The surface that the binder covered was a mostly helical face of an HTH arsR-type domain-containing protein from the Parcubacteria group. Methionines, leucines and a phenylalanine made much of it hydrophobic, while glycines left stretches of backbone exposed and polar and charged side chains lay among them. Every structure and binding outcome described here came from computation, not from experiment.

The target sequence: MSELCKQMAKMGKGLGNENRFTILQVLMKKPSTVGEISKKVELPQPSVSQHLKVLKEANLVENTRKGQEVLYKVNVSFMASLLKTLTTNLSNKNY

The starting design, a 70-residue minibinder: DDEFDDDFQDRFIAELLKKEPKAAEKLEDAMADEDDGSDLLRYVLVGYAAASYILVEMLGPEAYAAIINA

Co-folded model of the target and the binder:
Amino acid sequence: MSELCKQMAKMGKGLGNENRFTILQVLMKKPSTVGEISKKVELPQPSVSQHLKVLKEANLVENTRKGQEVLYKVNVSFMASLLKTLTTNLSNKNY
Amino acid sequence: DDEFDDDFQDRFIAELLKKEPKAAEKLEDAMADEDDGSDLLRYVLVGYAAASYILVEMLGPEAYAAIINA
Repeated sequence: MSELCKQMAKMGKGLGNENRFTILQVLMKKPSTVGEISKKVELPQPSVSQHLKVLKEANLVENTRKGQEVLYKVNVSFMASLLKTLTTNLSNKNY
Repeated sequence: DDEFDDDFQDRFIAELLKKEPKAAEKLEDAMADEDDGSDLLRYVLVGYAAASYILVEMLGPEAYAAIINA
């Protein structure tokens, strides 16, 4: 099994739940804390925190510290790098 | 909650097939030799479609095109 396919599949599995996609959409607009996400998606903070754990394990989001807050954001650099490498391999199988 | 929403994931796959049918074909062909997980191709297709959607929305279509054509 190609490592690239495994990483892509992890991202796809992470979006198997519509609530996780809604959380991801909030983060696409603006990096946010658990509390901010909870208010926007109208889910309890423990539920949001569990969804964020799944999204982070799927490499869809990452967290950073800003002061005393933990901000979650879309993992754009990983996603872009993964997609670039995958499309290169699919287009050029002579390597 | 259910672990998977098949109807939700099918919408991602349908959008990929509509917008990037050649990429979907190449993924299906690449996965044919490693076919041992019944859901693996499905998750790969969803992951690709999601990455494509997110990068277009956050970076714009020109930046996305530069990534996939690099």

The binder had four helices. The first lay against the target around G16, E18 and F21, and the second reached target C5, L86 and L90. The third made the broadest contact, from target M8 and A9 across to M28 and M79, and the fourth rested near target L83 and K84. Each round made one change to the best design so far, which at the outset was the starting design.

Round 1 tried M31V in the binder's second helix, where methionine rested against target C5. Note that M31V was expected to leave the complex about as stable as before. Valine still reached C5, and binder E34 gained a hydrogen bond to target S2, although binder A51 lost touch with target M79. A shorter hydrophobic side chain apparently sufficed, but the change was not kept.

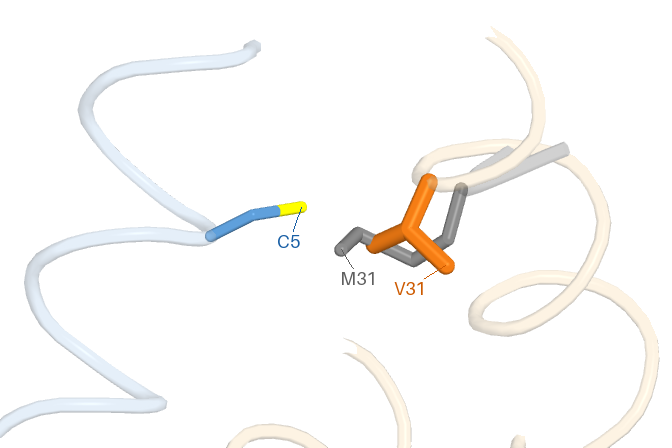
M31V beside target C5, with the old side chain in gray, the new one in orange and the target in blue. In every panel, a dashed line is a polar contact in that particular model; the description keeps to bonds found in a majority of the models.

Round 2 made L59I in the third helix, at a leucine that contacted target V76. The change made predicted binding essentially no different. Isoleucine only grazed V76, and the binder's light hold on target M79 and K84 through A51 and A70 was lost. These contacts seemed to contribute little, and leucine stayed.

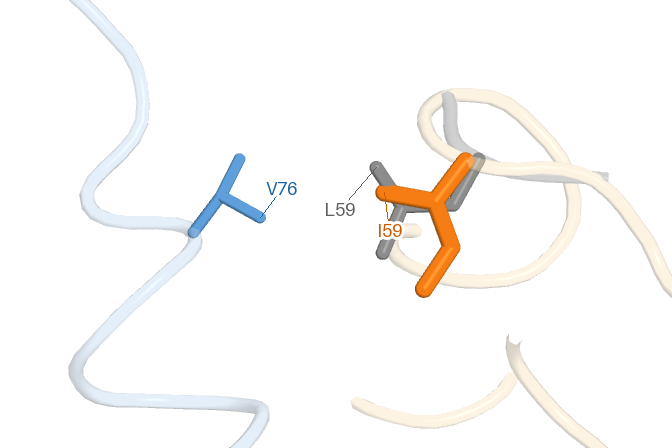
L59I shown with target V76.

Round 3 introduced Y48L in the third helix, where tyrosine lay against target M8, L83, L86 and T87. Honestly, the Y48L mutant looked like a step backward in the prediction. Leucine only brushed M8, L83 and L86, and the salt bridge from binder R11 to target E18 also disappeared. Although hydrophobic, leucine was probably too small to span the two target helices as the aromatic ring had. Tyrosine was retained.

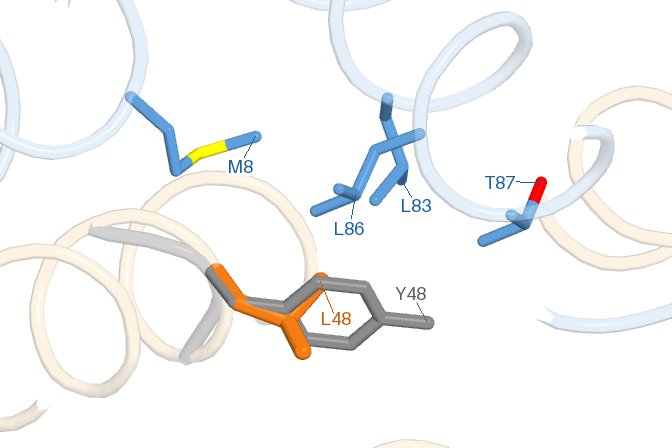
Y48L among target M8, L83, L86 and T87.

Round 4 tested E34D in the loop after the second helix, where glutamate touched target M1. E34D was expected to leave the strength of the complex about unchanged. Aspartate, with the same charge but one carbon fewer, found no lasting partner, and the bridge between binder R11 and target E18 was lost again. Neither contact appeared essential. The change was set aside.

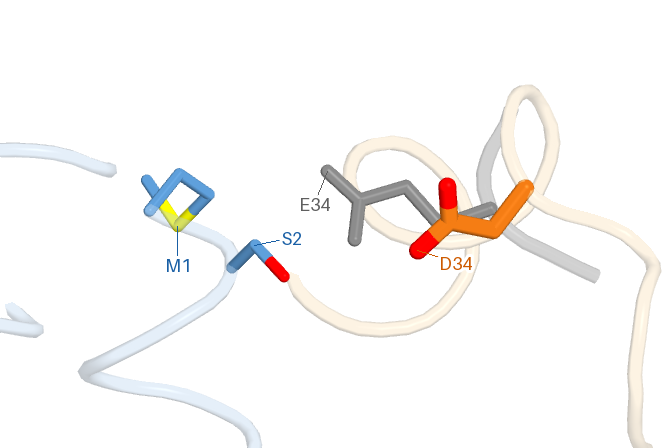
E34D near target M1 and S2.

Round 5 reversed the charge of that same glutamate beside target M1, with E34R. This made modelled binding no different to speak of. Arginine merely skimmed M1. Since either charge gave a similar result, this loop position probably had little electrostatic role, and glutamate remained.

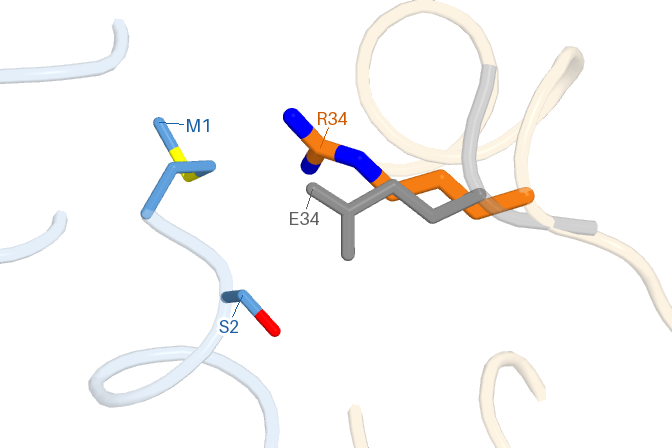
E34R near target M1 and S2.

Round 6 made Y43N in the third helix, replacing a tyrosine that leaned on target A9 and K13. In the model, the Y43N mutant looked like a wash. Asparagine kept both contacts, and binder Q9 gained a hydrogen bond to the backbone of target G12. Unlike the ring at binder position 48, this one seemed dispensable, perhaps because a smaller residue could reach the same partners. The change was not carried forward.

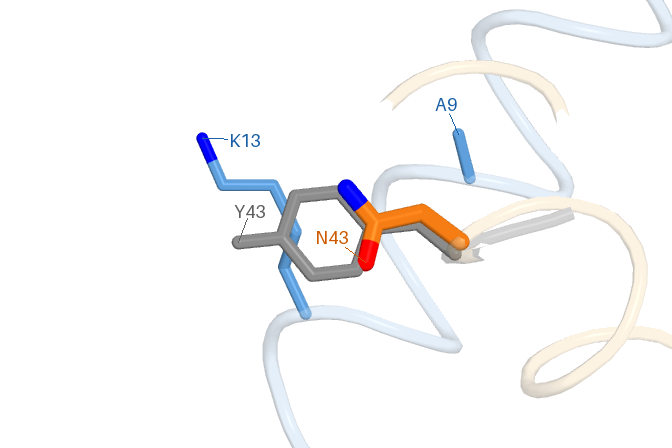
Y43N with target A9 and K13.

Round 7 tried D1E at the binder's N-terminus, where aspartate made only glancing contact with target N17. Note that D1E was expected neither to strengthen nor to weaken the complex appreciably. Glutamate made no consistent contact, plausibly because a chain end is free to move. Aspartate stayed.

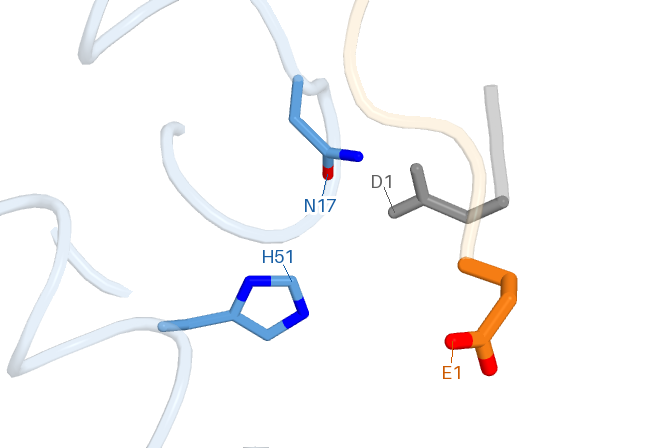
D1E with target N17 and H51.

Round 8 placed A30R in the second helix, at an alanine that just reached target L90. It made computed binding about the same. Arginine lay against target M1 and L90 and donated a hydrogen bond to the backbone of N89. The cost of ordering and partly desolvating a long, charged side chain may have offset these additions, and the change was dropped.

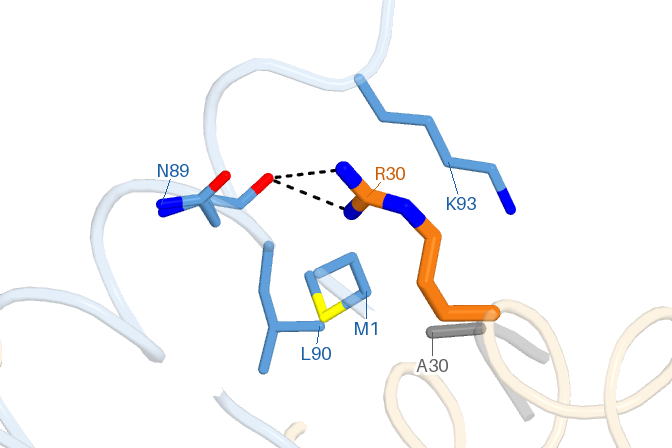
A30R with target M1, N89, L90 and K93.

Round 9 tested L40M in the third helix, where leucine lightly touched target A9. Honestly, the modelled L40M mutant looked no better and no worse. The flexible methionine settled against target C5 and K6 instead. Binder M31 and V44 already covered C5, so there may have been little left to gain. Leucine was kept.

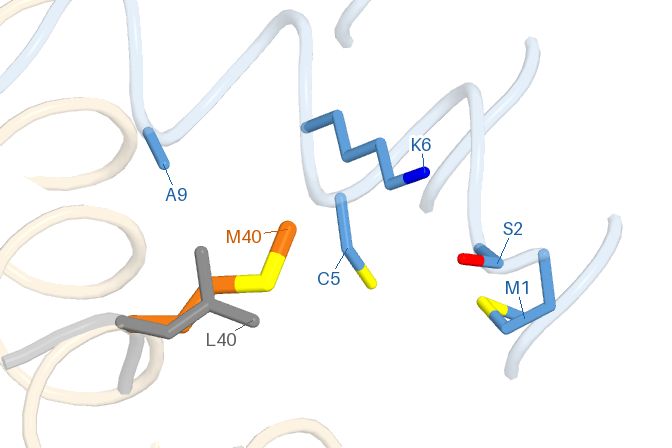
L40M with target M1, S2, C5, K6 and A9.

Round 10 returned to the binder methionine against target C5, this time with M31Q. The change was expected to weaken the complex. Glutamine held no stable contact, and three others went with it: binder Q9 with target G16, binder K26 with target L90, and binder L27 with target L86. Because valine had been tolerated and the roughly methionine-sized glutamine was not, hydrophobic character probably mattered more here than length. Methionine stayed.

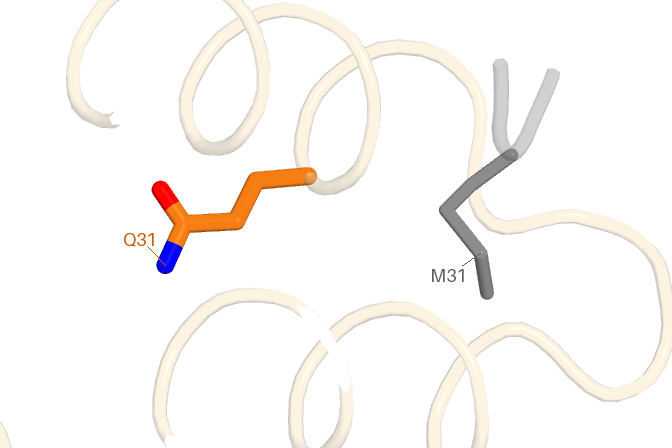
M31Q, with the old binder overlaid on the new pose.

Round 11 made A51V in the third helix, where alanine sat against target M79. A51V made predicted binding much the same. Valine reached both M79 and L83, binder F8 picked up target G16, and binder L55 picked up target L83, while the salt bridge from binder R11 was lost. The contacts did not explain why the extra packing brought no benefit. The starting design remained the best design so far.

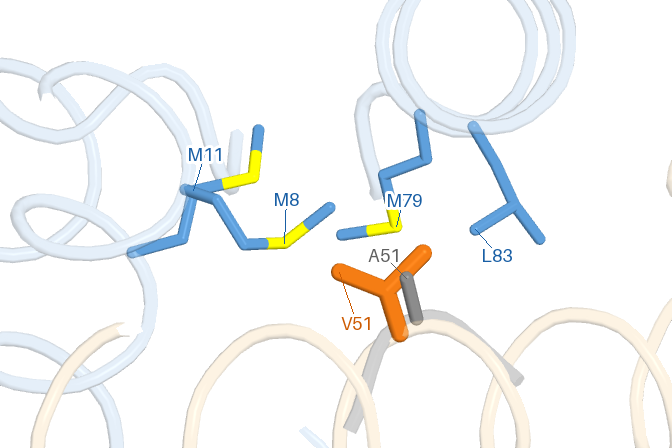
A51V among target M8, M11, M79 and L83.

Round 12 tried D1L, replacing the terminal aspartate that grazed target N17. By prediction, the D1L mutant looked like a wash. Leucine, like glutamate before it, formed no persistent contact, which suggested that this position lay outside the working interface. The change was not adopted.

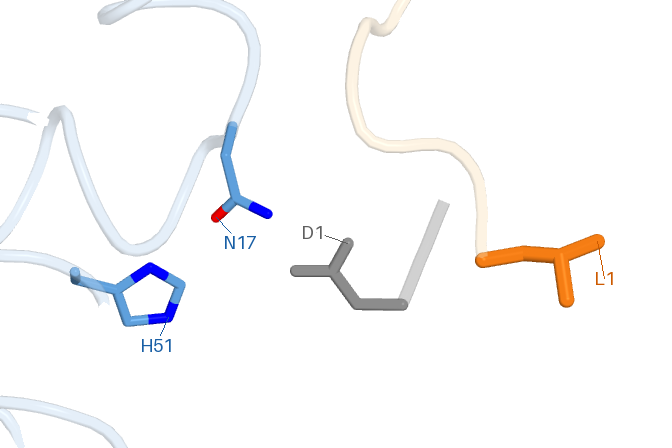
D1L with target N17 and H51.

Round 13 introduced L55I in the third helix, where leucine contacted target M79 and A80. Note that L55I was expected to leave the complex about as strong as it was. Isoleucine preserved both contacts. Nearby, binder I67 gained target L83 while binder A51 lost target M79. The two isomers apparently covered this patch about equally well, and leucine remained.

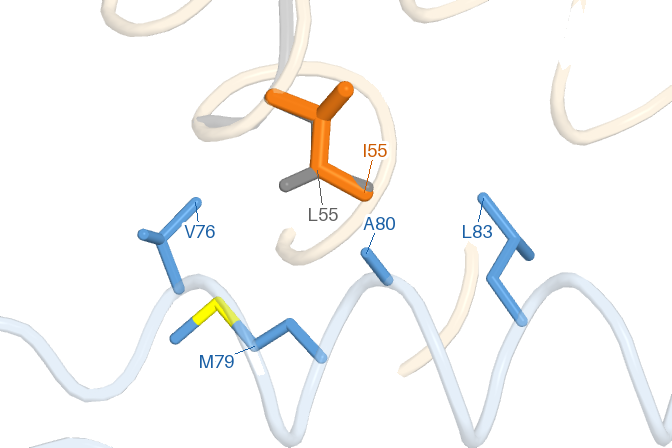
L55I with target V76, M79, A80 and L83.

Round 14 made F4D in the first helix, where phenylalanine lay against target K13. F4D made predicted binding stronger. The aspartate itself had no stable target contact, but neighbouring binder D5 now rested on target N17 and hydrogen-bonded to it, and binder F8 reached target G16. Binder A51 and Y53 lost their contacts with target M79 and M28, respectively. The benefit was probably indirect, with removal of the bulky ring letting the first helix settle differently. The F4D variant became the best design so far.

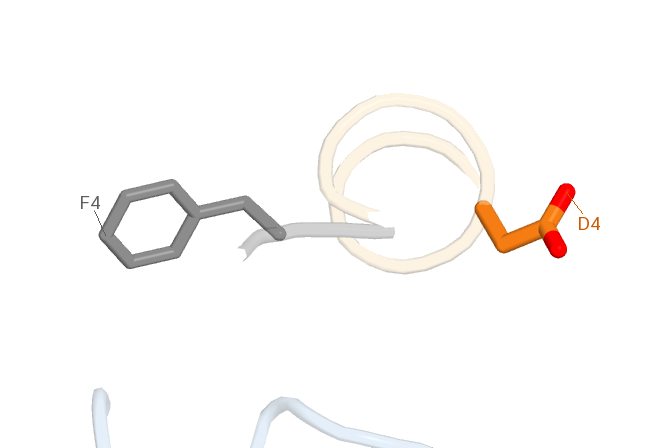
F4D, with the old binder overlaid on the new pose.

Round 15 tested F12G on that new background, at a first-helix phenylalanine that met target F21. Honestly, the F12G mutant looked like a large step backward in the prediction. The binder could no longer be placed on the target with confidence, so no new contacts could be trusted. Glycine removed the aromatic contact and is also a poor helix former, and either effect could have contributed. Phenylalanine was retained.

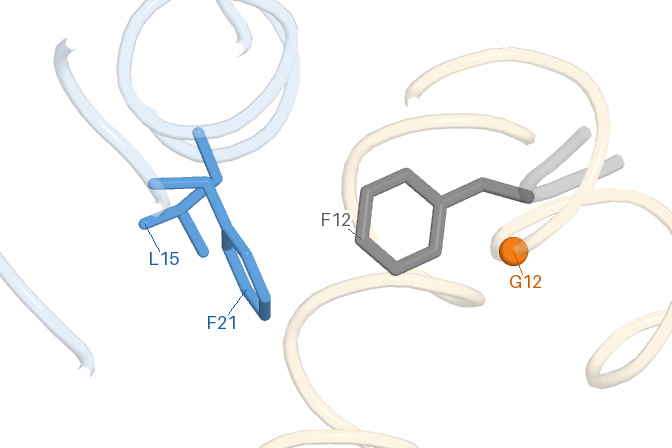
F12G with target L15 and F21, the variant overlaid on the earlier design's pose.

Round 16 tried G47M in the third helix, where glycine made faint contact with target M8, M11 and G12. G47M was expected to weaken the complex. Methionine pressed against target M8, M11, L82 and L83, but binder V44 lost target C5 and A9, and binder Y48 lost target M8. The added bulk probably acted as a wedge where glycine had allowed the helices to approach closely. The change was rejected.

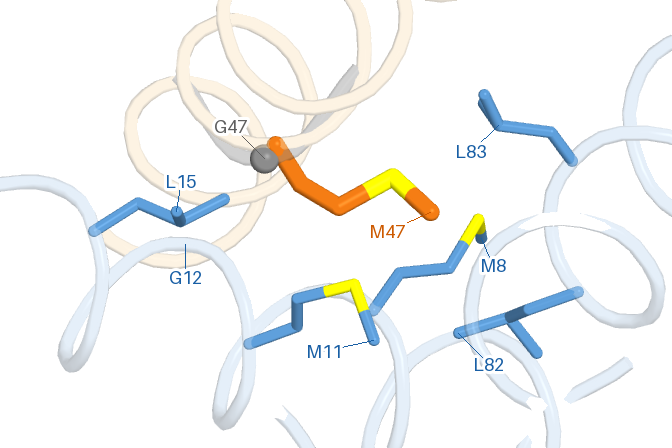
G47M among target M8, M11, G12, L15, L82 and L83.

Round 17 made A51V again, now alongside F4D, in a design where the alanine touched target M11 and L83. Here A51V made modelled binding stronger. Valine lay against target M79, and binder L55 and I67 both gained contact with target L83, although binder V44 and Y48 lost target M8. The same change had been neutral in round 11, so F4D had plausibly shifted the binder enough for a slightly larger hydrophobic residue to pay off. The variant carrying both changes became the best design so far.

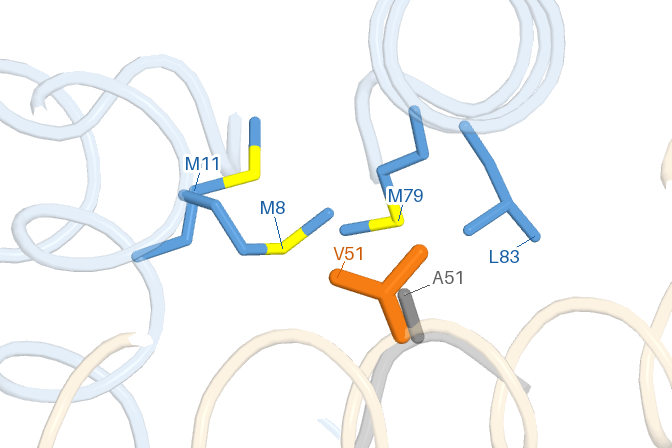
A51V with target M8, M11, M79 and L83.

Round 18 introduced F12D at the binder phenylalanine facing target F21. The F12D mutant looked like a major setback in the model. Aspartate made no lasting contact, and binder D5 and F8 both lost target N17, including the hydrogen bond from D5. Renewed contacts with target M8 and M28 did not compensate. With glycine and aspartate both faring so poorly, the simplest inference was that F21 needed a large hydrophobic partner here. The change was discarded.

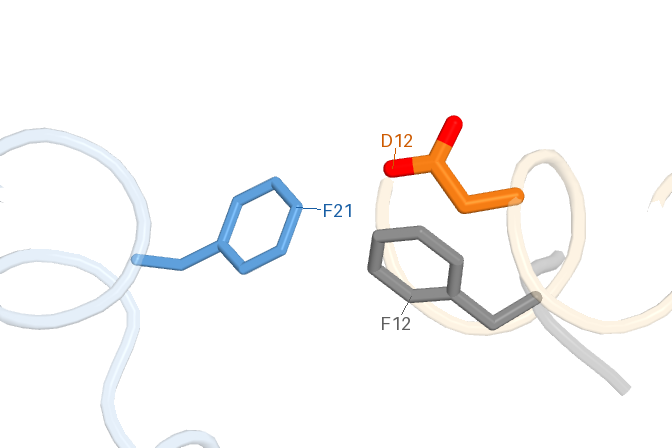
F12D with target F21, the old binder overlaid on the new pose.

The best design overall carried F4D and A51V. It was predicted to bind far better than the starting design, and its interface was modelled with confidence.

The final sequence: DDEDDDDFQDRFIAELLKKEPKAAEKLEDAMADEDDGSDLLRYVLVGYAAVSYILVEMLGPEAYAAIINA

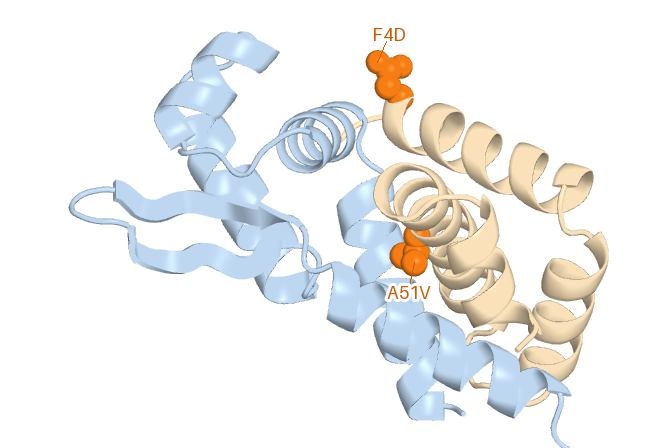
The whole final complex, with the target in pale blue, the binder in pale orange and the side chains that differ from the start as orange spheres.

Taken together, the predictions favored a broad hydrophobic face with side chains sized to their sites. The clearest preferences were for an aromatic ring at binder position 12 against target F21, and for tyrosine over leucine at position 48 against target L83, L86 and T87. Binder position 31 suited a nonpolar residue, methionine or valine, against target C5. Glycine was preferred to methionine at position 47, and valine at position 51 helped beside target M79, but only with F4D present. Binder I54, L55, M58, Y64, I67 and I68 completed the hydrophobic face, though of these only L55 was varied.

At the polar edge, the predictions favored aspartate over phenylalanine at binder position 4, with binder D5 and Q9 hydrogen-bonding to target N17 and the backbone of target G16, respectively. Binder positions 1, 30, 34, 40, 43 and 59 tolerated the changes tried without gaining from them, even when contacts were added. The changes to avoid, by these predictions, were removing the ring at binder position 12 or 48, making position 31 polar, and adding bulk at position 47.